Engineer: The target is a phosphopantetheine-binding protein from Bacillota, or possibly one domain of it: MKMQRETIRQKVQEIAGKLFINTEPLEGAPDNFVHTYRMTSIDVLEFLLAIESEYEFEFEDDCLNENTLTDLNLLLNLIEAALKKRIVL

The starting binder is an antibody Fv: VH: QVQLVQSGAEVKKPGSSVKVSCKASGGTSKIYIISWVRQAPGQGLEWMGGILPVLNLANYAQKFQGRVTITADESTSTAYMELSSLRSEDTAVYYCARLRVINGAHFLDVWGKGTTVTVSS VL: QSVLTQPPSVSAAPGQKVTISCSGSSSLGDDFGVSWYQQLPGTAPKLLIYDNNKRASGIPDRFSGSKSGTSATLGITGLQTGDEADYYCGTLDTSSGNEIVFGGGTKLTVL

This is the structural model for those sequences.
């Protein structure tokens, strides 16, 4: 069963809301949502690990960089790609 | 398995600064925080701050805000801690350690061997 | 100062059991877990327990952790002379920003 991108976005927003005092949606196109929402290094670590736990995968190192971890659309691309690999396997 | 290898001991004068390095090897994940913890002679452990190297994103303990700078060079898997305006009470062993988070629990699972910094006139 | 309070020292004979307490705020260990570290003389700390009661890899089951209310406890059974060390509890403190805080440490002497 394929995951819909909007369902993934909504779950990511739910995770962000549970982990941060800031409840504003992770939508629109902030250039760097880590900076925009003033996330600490611990906040970012908790966020990424909560995503990994939710979807039961690990982000691949080759795909991790400042752009893919701070741009919401690029982050959603990584999650979708990881889920496609699990389903095929 | 991850190993953290720290730079060698340093002797510094009051008013100067020190920069300690911590090289991570053996790990495959980029999602980790390198923390810095110091221990003065005969004293307990004191967390100074940490960095998420993949984003070069640091945060600091309130006590050290303004005096400590933590940076990282992802290409060499090395984190740095620089402490400025040194005083004799900054004489301590400085450890780097990897912070992990599992189900919300926060802990330091891998530690470097420590770098002794002595501040004396 | 955010404070995790530990007794400064405890002692027991080889083969006996000892407990080390770590007292904090009313929510100690609820959201962020308590961790325990062993520091042998002249060495770096080593993780023993995380998330209140989970043993780190390679740690024997004679080391245990628990939490009740405002207090966490490290238990050590079958004491060995090699257990003589300083022991620290730690947790995440969010009251003044996200910081890791440690207890003051407990020196275990095995007599």

Which part of the target is in play?

Analyst: The site centres on the helical stretch from S41 to E52, where hydrophobic I42, V44, L45, L48 and L49 lie among acidic D43, E46 and E52. T40 and the mostly loop segment from E58 to E66 flank it. Binder residues carry H: for the heavy chain or L: for the light, numbered sequentially along each, and target residues have no prefix. Every structure and binding effect here is computed, not measured. The starting Fv, our initial parent sequence, has no reliably predicted pose.

Engineer: Then H:L52, in CDR-H2, has no known partners. What does H:L52->R do to target engagement?

Analyst: It probably weakens it. The pose stays uncertain, so no contact explains why a long, charged side chain fares worse. H:L52 stays.

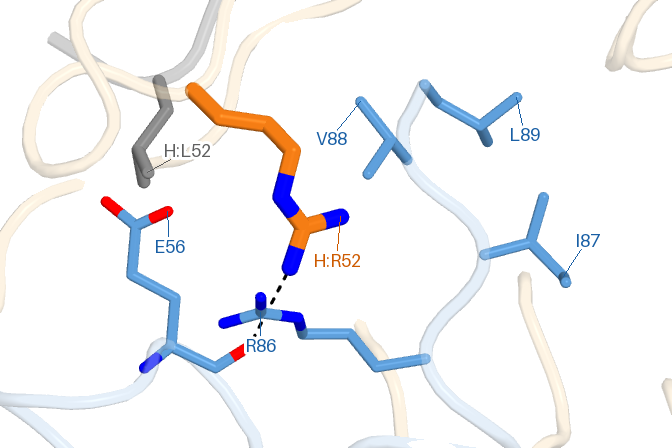
H:L52->R near target E56 and R86 to L89, with the old binder laid onto the new pose, the old side chain gray, the new one orange and target residues blue. Here and below, any dashes link polar atoms that lie close in one sampled model; a bond that most other predictions lack is treated as absent in the text.

Engineer: Is H:L52->V, which keeps that position hydrophobic but shortens it, harmful or helpful?

Analyst: It is predicted to be harmful, again without a dependable pose. Hydrophobicity alone may not be enough here, and the leucine remains.

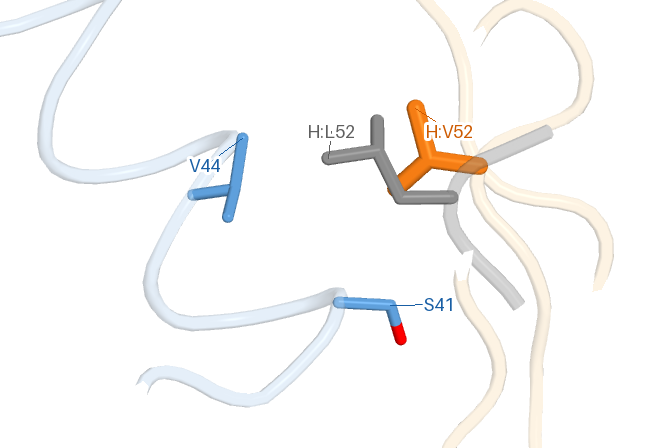
H:L52->V with target S41 and V44.

Engineer: H:S29, in CDR-H1, has no established contacts either. Should H:S29->T keep, gain or lose binding?

Analyst: It is likely to lose binding. Threonine retains the hydroxyl and adds a methyl group, but the model cannot place this mutant well enough to show why that matters. The parent sequence stands.

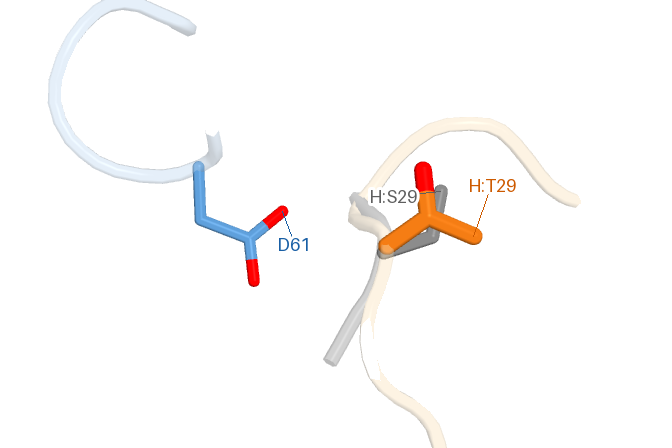
H:S29->T with target D61.

Engineer: Say whether it hurts or helps to combine H:S29->H, H:K30->V and H:I31->K in CDR-H1 with H:L57->S in CDR-H2, all at positions without known partners.

Analyst: It hurts, by prediction, and the pose is still unresolved. The set moves a positive charge along the loop and makes two hydrophobic positions polar, but no single mutation can be blamed. None is kept.

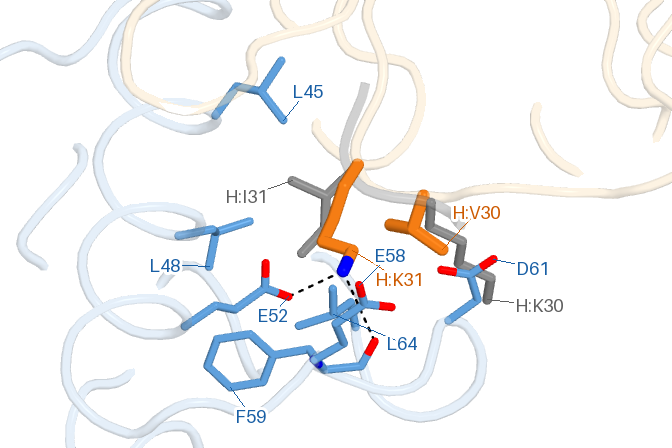
H:I31->K and H:K30->V with target residues including L48, E52, E58 and F59.

Engineer: True or false: H:T28->V and H:I33->V in CDR-H1, together with H:V54->L and H:L55->Y in CDR-H2, strengthen binding. Their contacts are equally unknown.

Analyst: False; predicted binding gets weaker. The mutant enlarges two neighbouring CDR-H2 side chains, but without a trustworthy pose I cannot say whether crowding is responsible. All four are dropped.

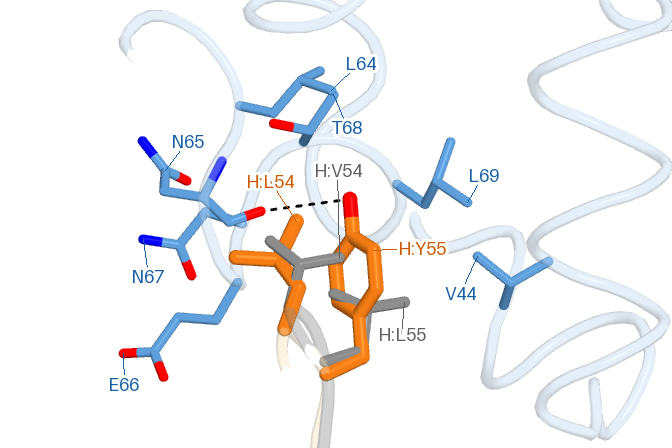
H:L55->Y and H:V54->L with target V44 and L64 to L69.

Engineer: Does H:L57->I, at another position with no defined partner, do anything to binding?

Analyst: Yes, it is expected to weaken it. Only the branching of the side chain changes, and the docking remains too doubtful to give a reason. H:L57 is retained.

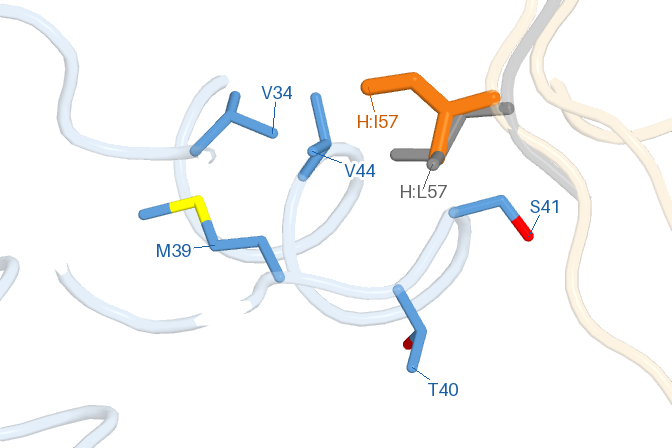
H:L57->I with target V34, M39, T40, S41 and V44.

Engineer: H:K30 is also unplaced so far. What follows for engagement from H:K30->N?

Analyst: Probably weaker engagement, with no settled pose. Giving up a positive charge could be costly against such an acidic site, though that is only an inference. The lysine stays.

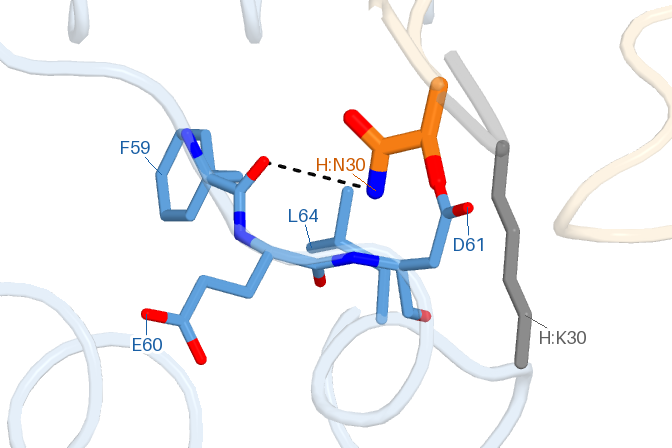
H:K30->N with target F59, E60, D61 and L64.

Engineer: Is H:L55->I harmful or helpful? That CDR-H2 leucine likewise has no assignable contacts.

Analyst: Helpful, according to the prediction, and a credible pose now emerges. H:I55 rests against V44, E66, L69 and T70. Isoleucine branches closer to the backbone than leucine does, which may let it fit between the helix and the adjoining loop. This mutant becomes the parent sequence.

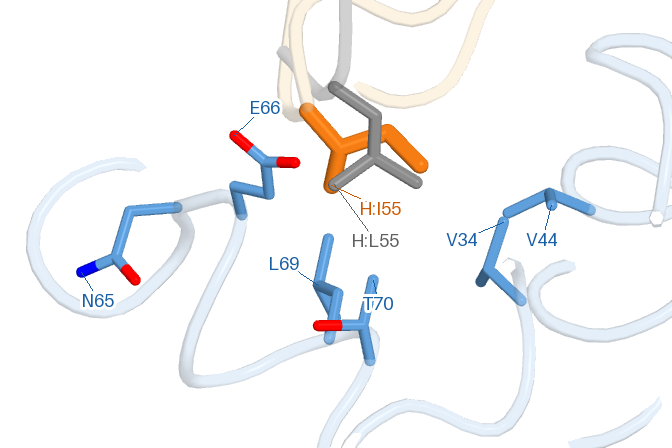
H:L55->I with target V34, V44, N65, E66, L69 and T70.

Engineer: In that pose H:I33 lies against S41, I42 and L45. Is H:I33->S expected to keep, gain or lose binding?

Analyst: It is likely to lose a great deal, and the model no longer settles on a pose. A small, polar serine presumably cannot cover the hydrophobic surface of the helix. H:I33 stays.

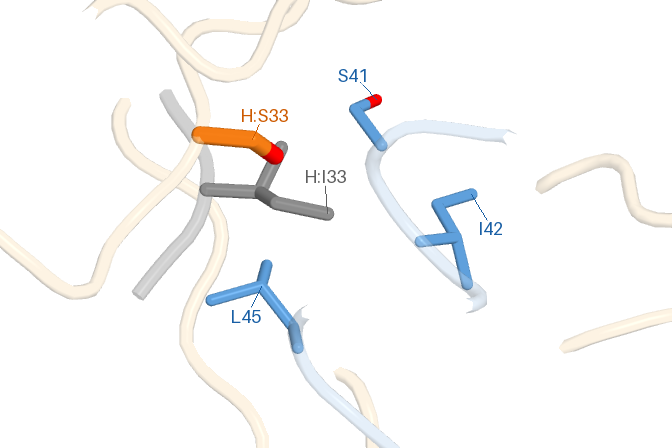
H:I33->S with target S41, I42 and L45.

Engineer: H:L99, in CDR-H3, touches I42. Does H:L99->R hurt or help?

Analyst: It hurts in the prediction, and the pose becomes unreliable. The site is acidic overall, but this position faces an isoleucine, where a charged group probably finds nothing to pair with. We keep H:L99.

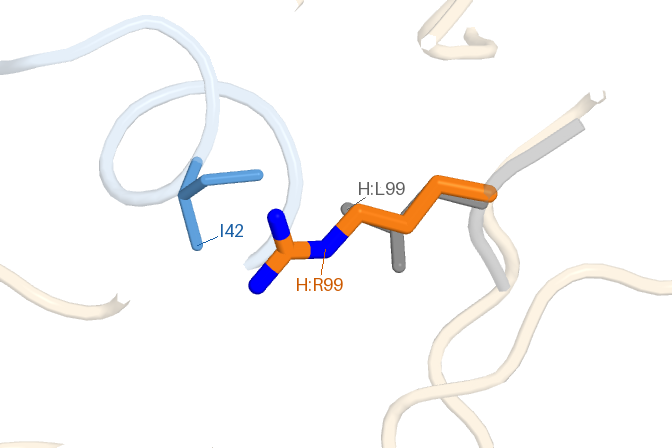
H:L99->R with target I42.

Engineer: H:I31 contacts L48, L49, F59 and L64. True or false: H:I31->L strengthens binding.

Analyst: True, modelled binding improves. H:L31 keeps L48 and L49 and trades F59 and L64 for E52. Nearby, H:L52 picks up L45 and H:I55 picks up N65, while H:V54 and H:I55 both leave L69. The gain may come from better seating along the helix, since the contacts are more rearranged than extended. H:L31 joins the parent sequence.

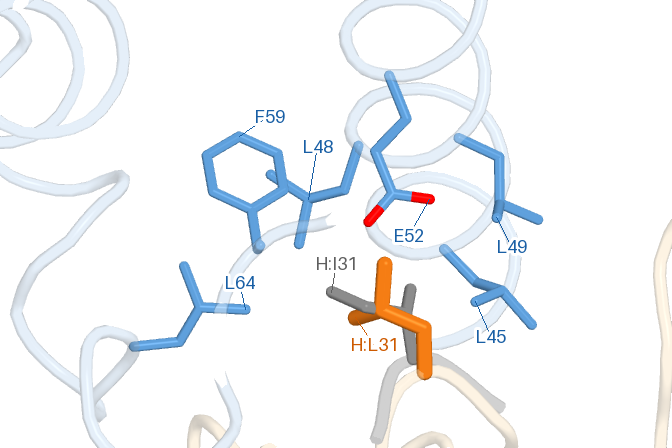
H:I31->L with target L45, L48, L49, E52, F59 and L64.

Engineer: H:I33 still meets S41, I42 and L45. Does H:I33->V by itself do anything to binding?

Analyst: Yes, it is predicted to weaken it, though the pose survives. Valine holds S41 and L45 but no longer reaches I42. H:L52 shifts from L45 to S41, and L:N98 loses its hydrogen bond to T40. Being one carbon shorter seems to leave I42 less well covered, so the parent sequence is unchanged.

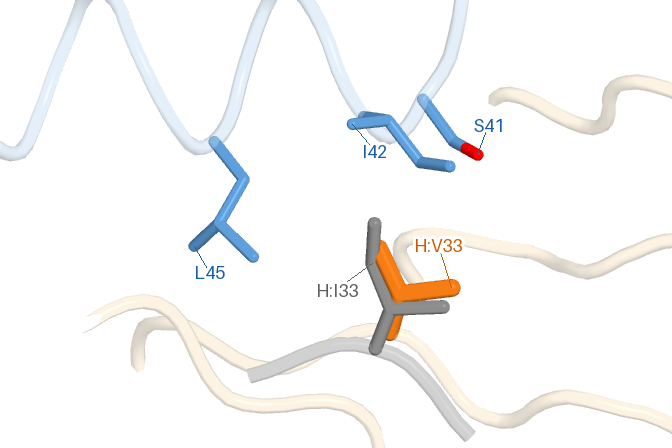
H:I33->V with target S41, I42 and L45.

Engineer: Now take H:I33->V with H:V101->I in CDR-H3, L:G33->I in CDR-L1 and L:N98->R in CDR-L3. H:I33 has those same partners, H:V101 touches L45, and L:G33 makes no lasting contact. L:N98 hydrogen-bonds to T40 and D43 and lies against T40 and I42. What happens to engagement?

Analyst: It is probably stronger. The longer H:I101 spans L45, E46 and L49. L:R98 gives up the asparagine's hydrogen bonds and its packing, and instead lies against D43 in a salt bridge. H:V33 again misses I42, but framework residue H:W47 now contacts it. H:L52 adds S41, H:H106 stops packing against E46, and L:I33 has no steady partner.

Since H:I33->V alone is unfavorable, the others appear to compensate for it. Wider hydrophobic cover and the charge pair are both plausible reasons, but neither is tested separately. All four mutations enter the parent sequence.

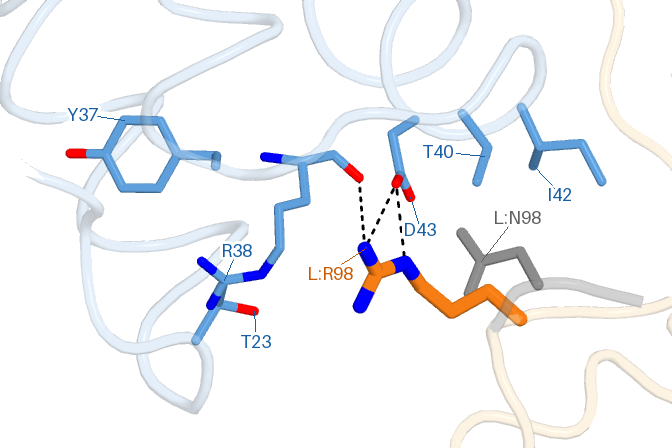
L:N98->R with target residues including R38, T40, I42 and D43.

Engineer: H:S29 only grazes D61. Is H:S29->Q harmful or helpful?

Analyst: Neither; the prediction is roughly neutral. Glutamine forms no persistent contact, which suggests that this position sits at the margin of the interface. The serine is kept.

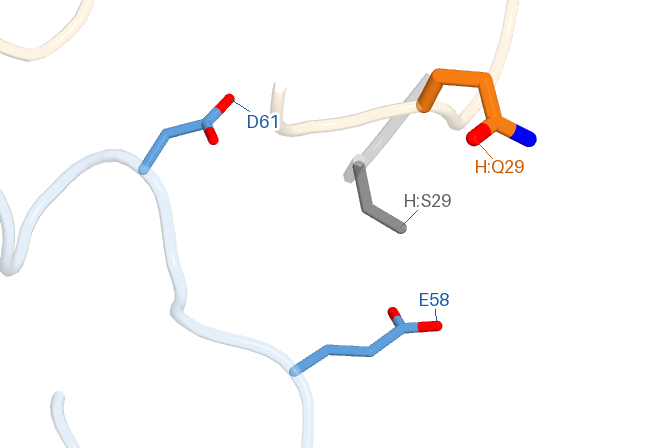
H:S29->Q with target E58 and D61.

Engineer: H:I55 now sits against V44, N65 and E66. Should H:I55->H keep, gain or lose binding?

Analyst: It is likely to lose binding by a wide margin. Histidine touches E66 and L69 but lets go of V44 and N65. A flat, polar ring is probably a poor substitute for a compact hydrocarbon against V44. Leucine also does worse than isoleucine here, so shape seems to count as well as polarity. H:I55 remains.

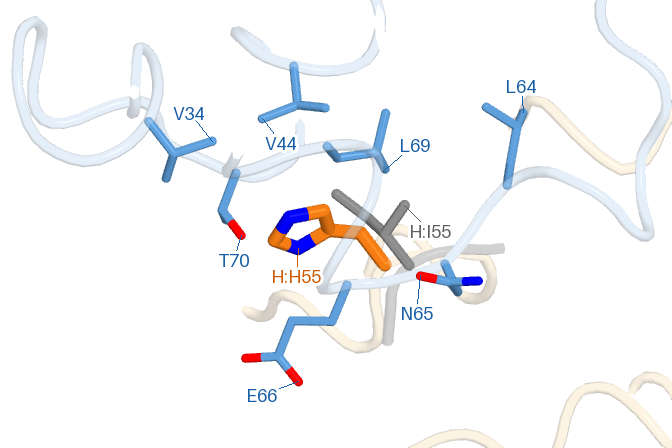
H:I55->H with target residues including V44, N65, E66 and L69.

Engineer: Consider H:L52->V, H:I55->E and H:N56->P in CDR-H2 with H:H106->F in CDR-H3. H:L52 contacts S41, V44 and L45, H:I55 contacts V44, N65 and E66, H:N56 just brushes E66, and H:H106 hydrogen-bonds to E46. Does the set hurt or help?

Analyst: It is predicted to hurt badly, leaving no believable pose. Glutamate could be repelled by E66, valine has less reach than leucine, proline restricts the backbone, and phenylalanine cannot make the hydrogen bond to E46. Any of these could contribute, and none is carried forward.

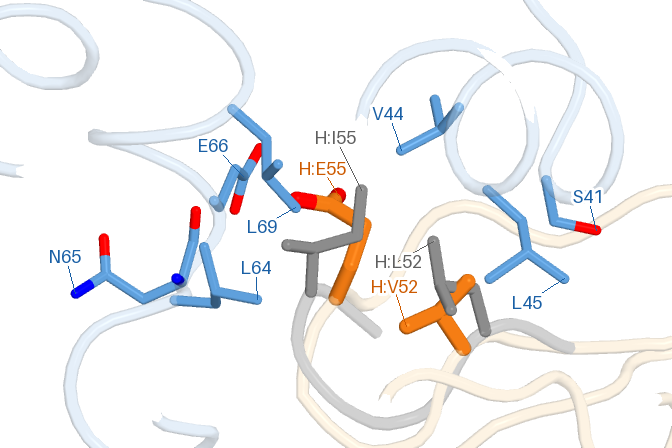
H:I55->E and H:L52->V with target residues including S41, V44, L45 and E66.

Engineer: Which design comes out best overall?

Analyst: The one carrying H:I31->L, H:I33->V, H:L55->I, H:V101->I, L:G33->I and L:N98->R. Its predicted binding is far better than that of the starting Fv, although confidence in the interface is only moderate. Its sequence is: VH: QVQLVQSGAEVKKPGSSVKVSCKASGGTSKLYVISWVRQAPGQGLEWMGGILPVINLANYAQKFQGRVTITADESTSTAYMELSSLRSEDTAVYYCARLRIINGAHFLDVWGKGTTVTVSS VL: QSVLTQPPSVSAAPGQKVTISCSGSSSLGDDFIVSWYQQLPGTAPKLLIYDNNKRASGIPDRFSGSKSGTSATLGITGLQTGDEADYYCGTLDTSSGREIVFGGGTKLTVL

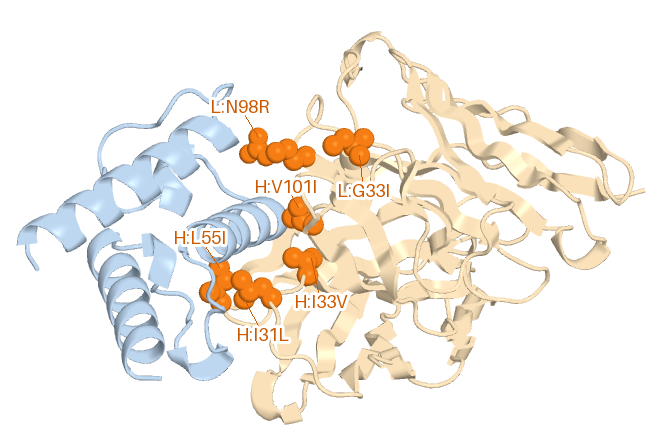
The whole final complex, with the target pale blue, the binder pale orange and side chains that differ from the start as orange spheres.

Engineer: What does this target want from a binder?

Analyst: The predictions favor aliphatic side chains of the right shape along the helix. H:I55 at V44 and the N65 to E66 loop, and H:L31 at L48 and L49, have the clearest support, since each beats its isomer as a single mutation. H:L52, H:V33 and H:I101 cover L45, while H:L99, H:W47 and L:I100 surround I42. H:L57 adds to the cover on V44, and H:V54 meets D61 and L64.

Around that core, the best model places charged and polar groups where they have a direct partner. L:R98 pairs with D43 and H:K30 with E58, while H:H106 hydrogen-bonds to E46 and H:N59 to S41.

The predictions argue against polar or charged replacements at H:33, H:55 and H:99, against arginine or valine in place of H:L52, and against shortening H:I33 on its own. They favor matching each side chain to the target residue it faces, with positive charge at the acidic rim and close hydrophobic packing in the middle.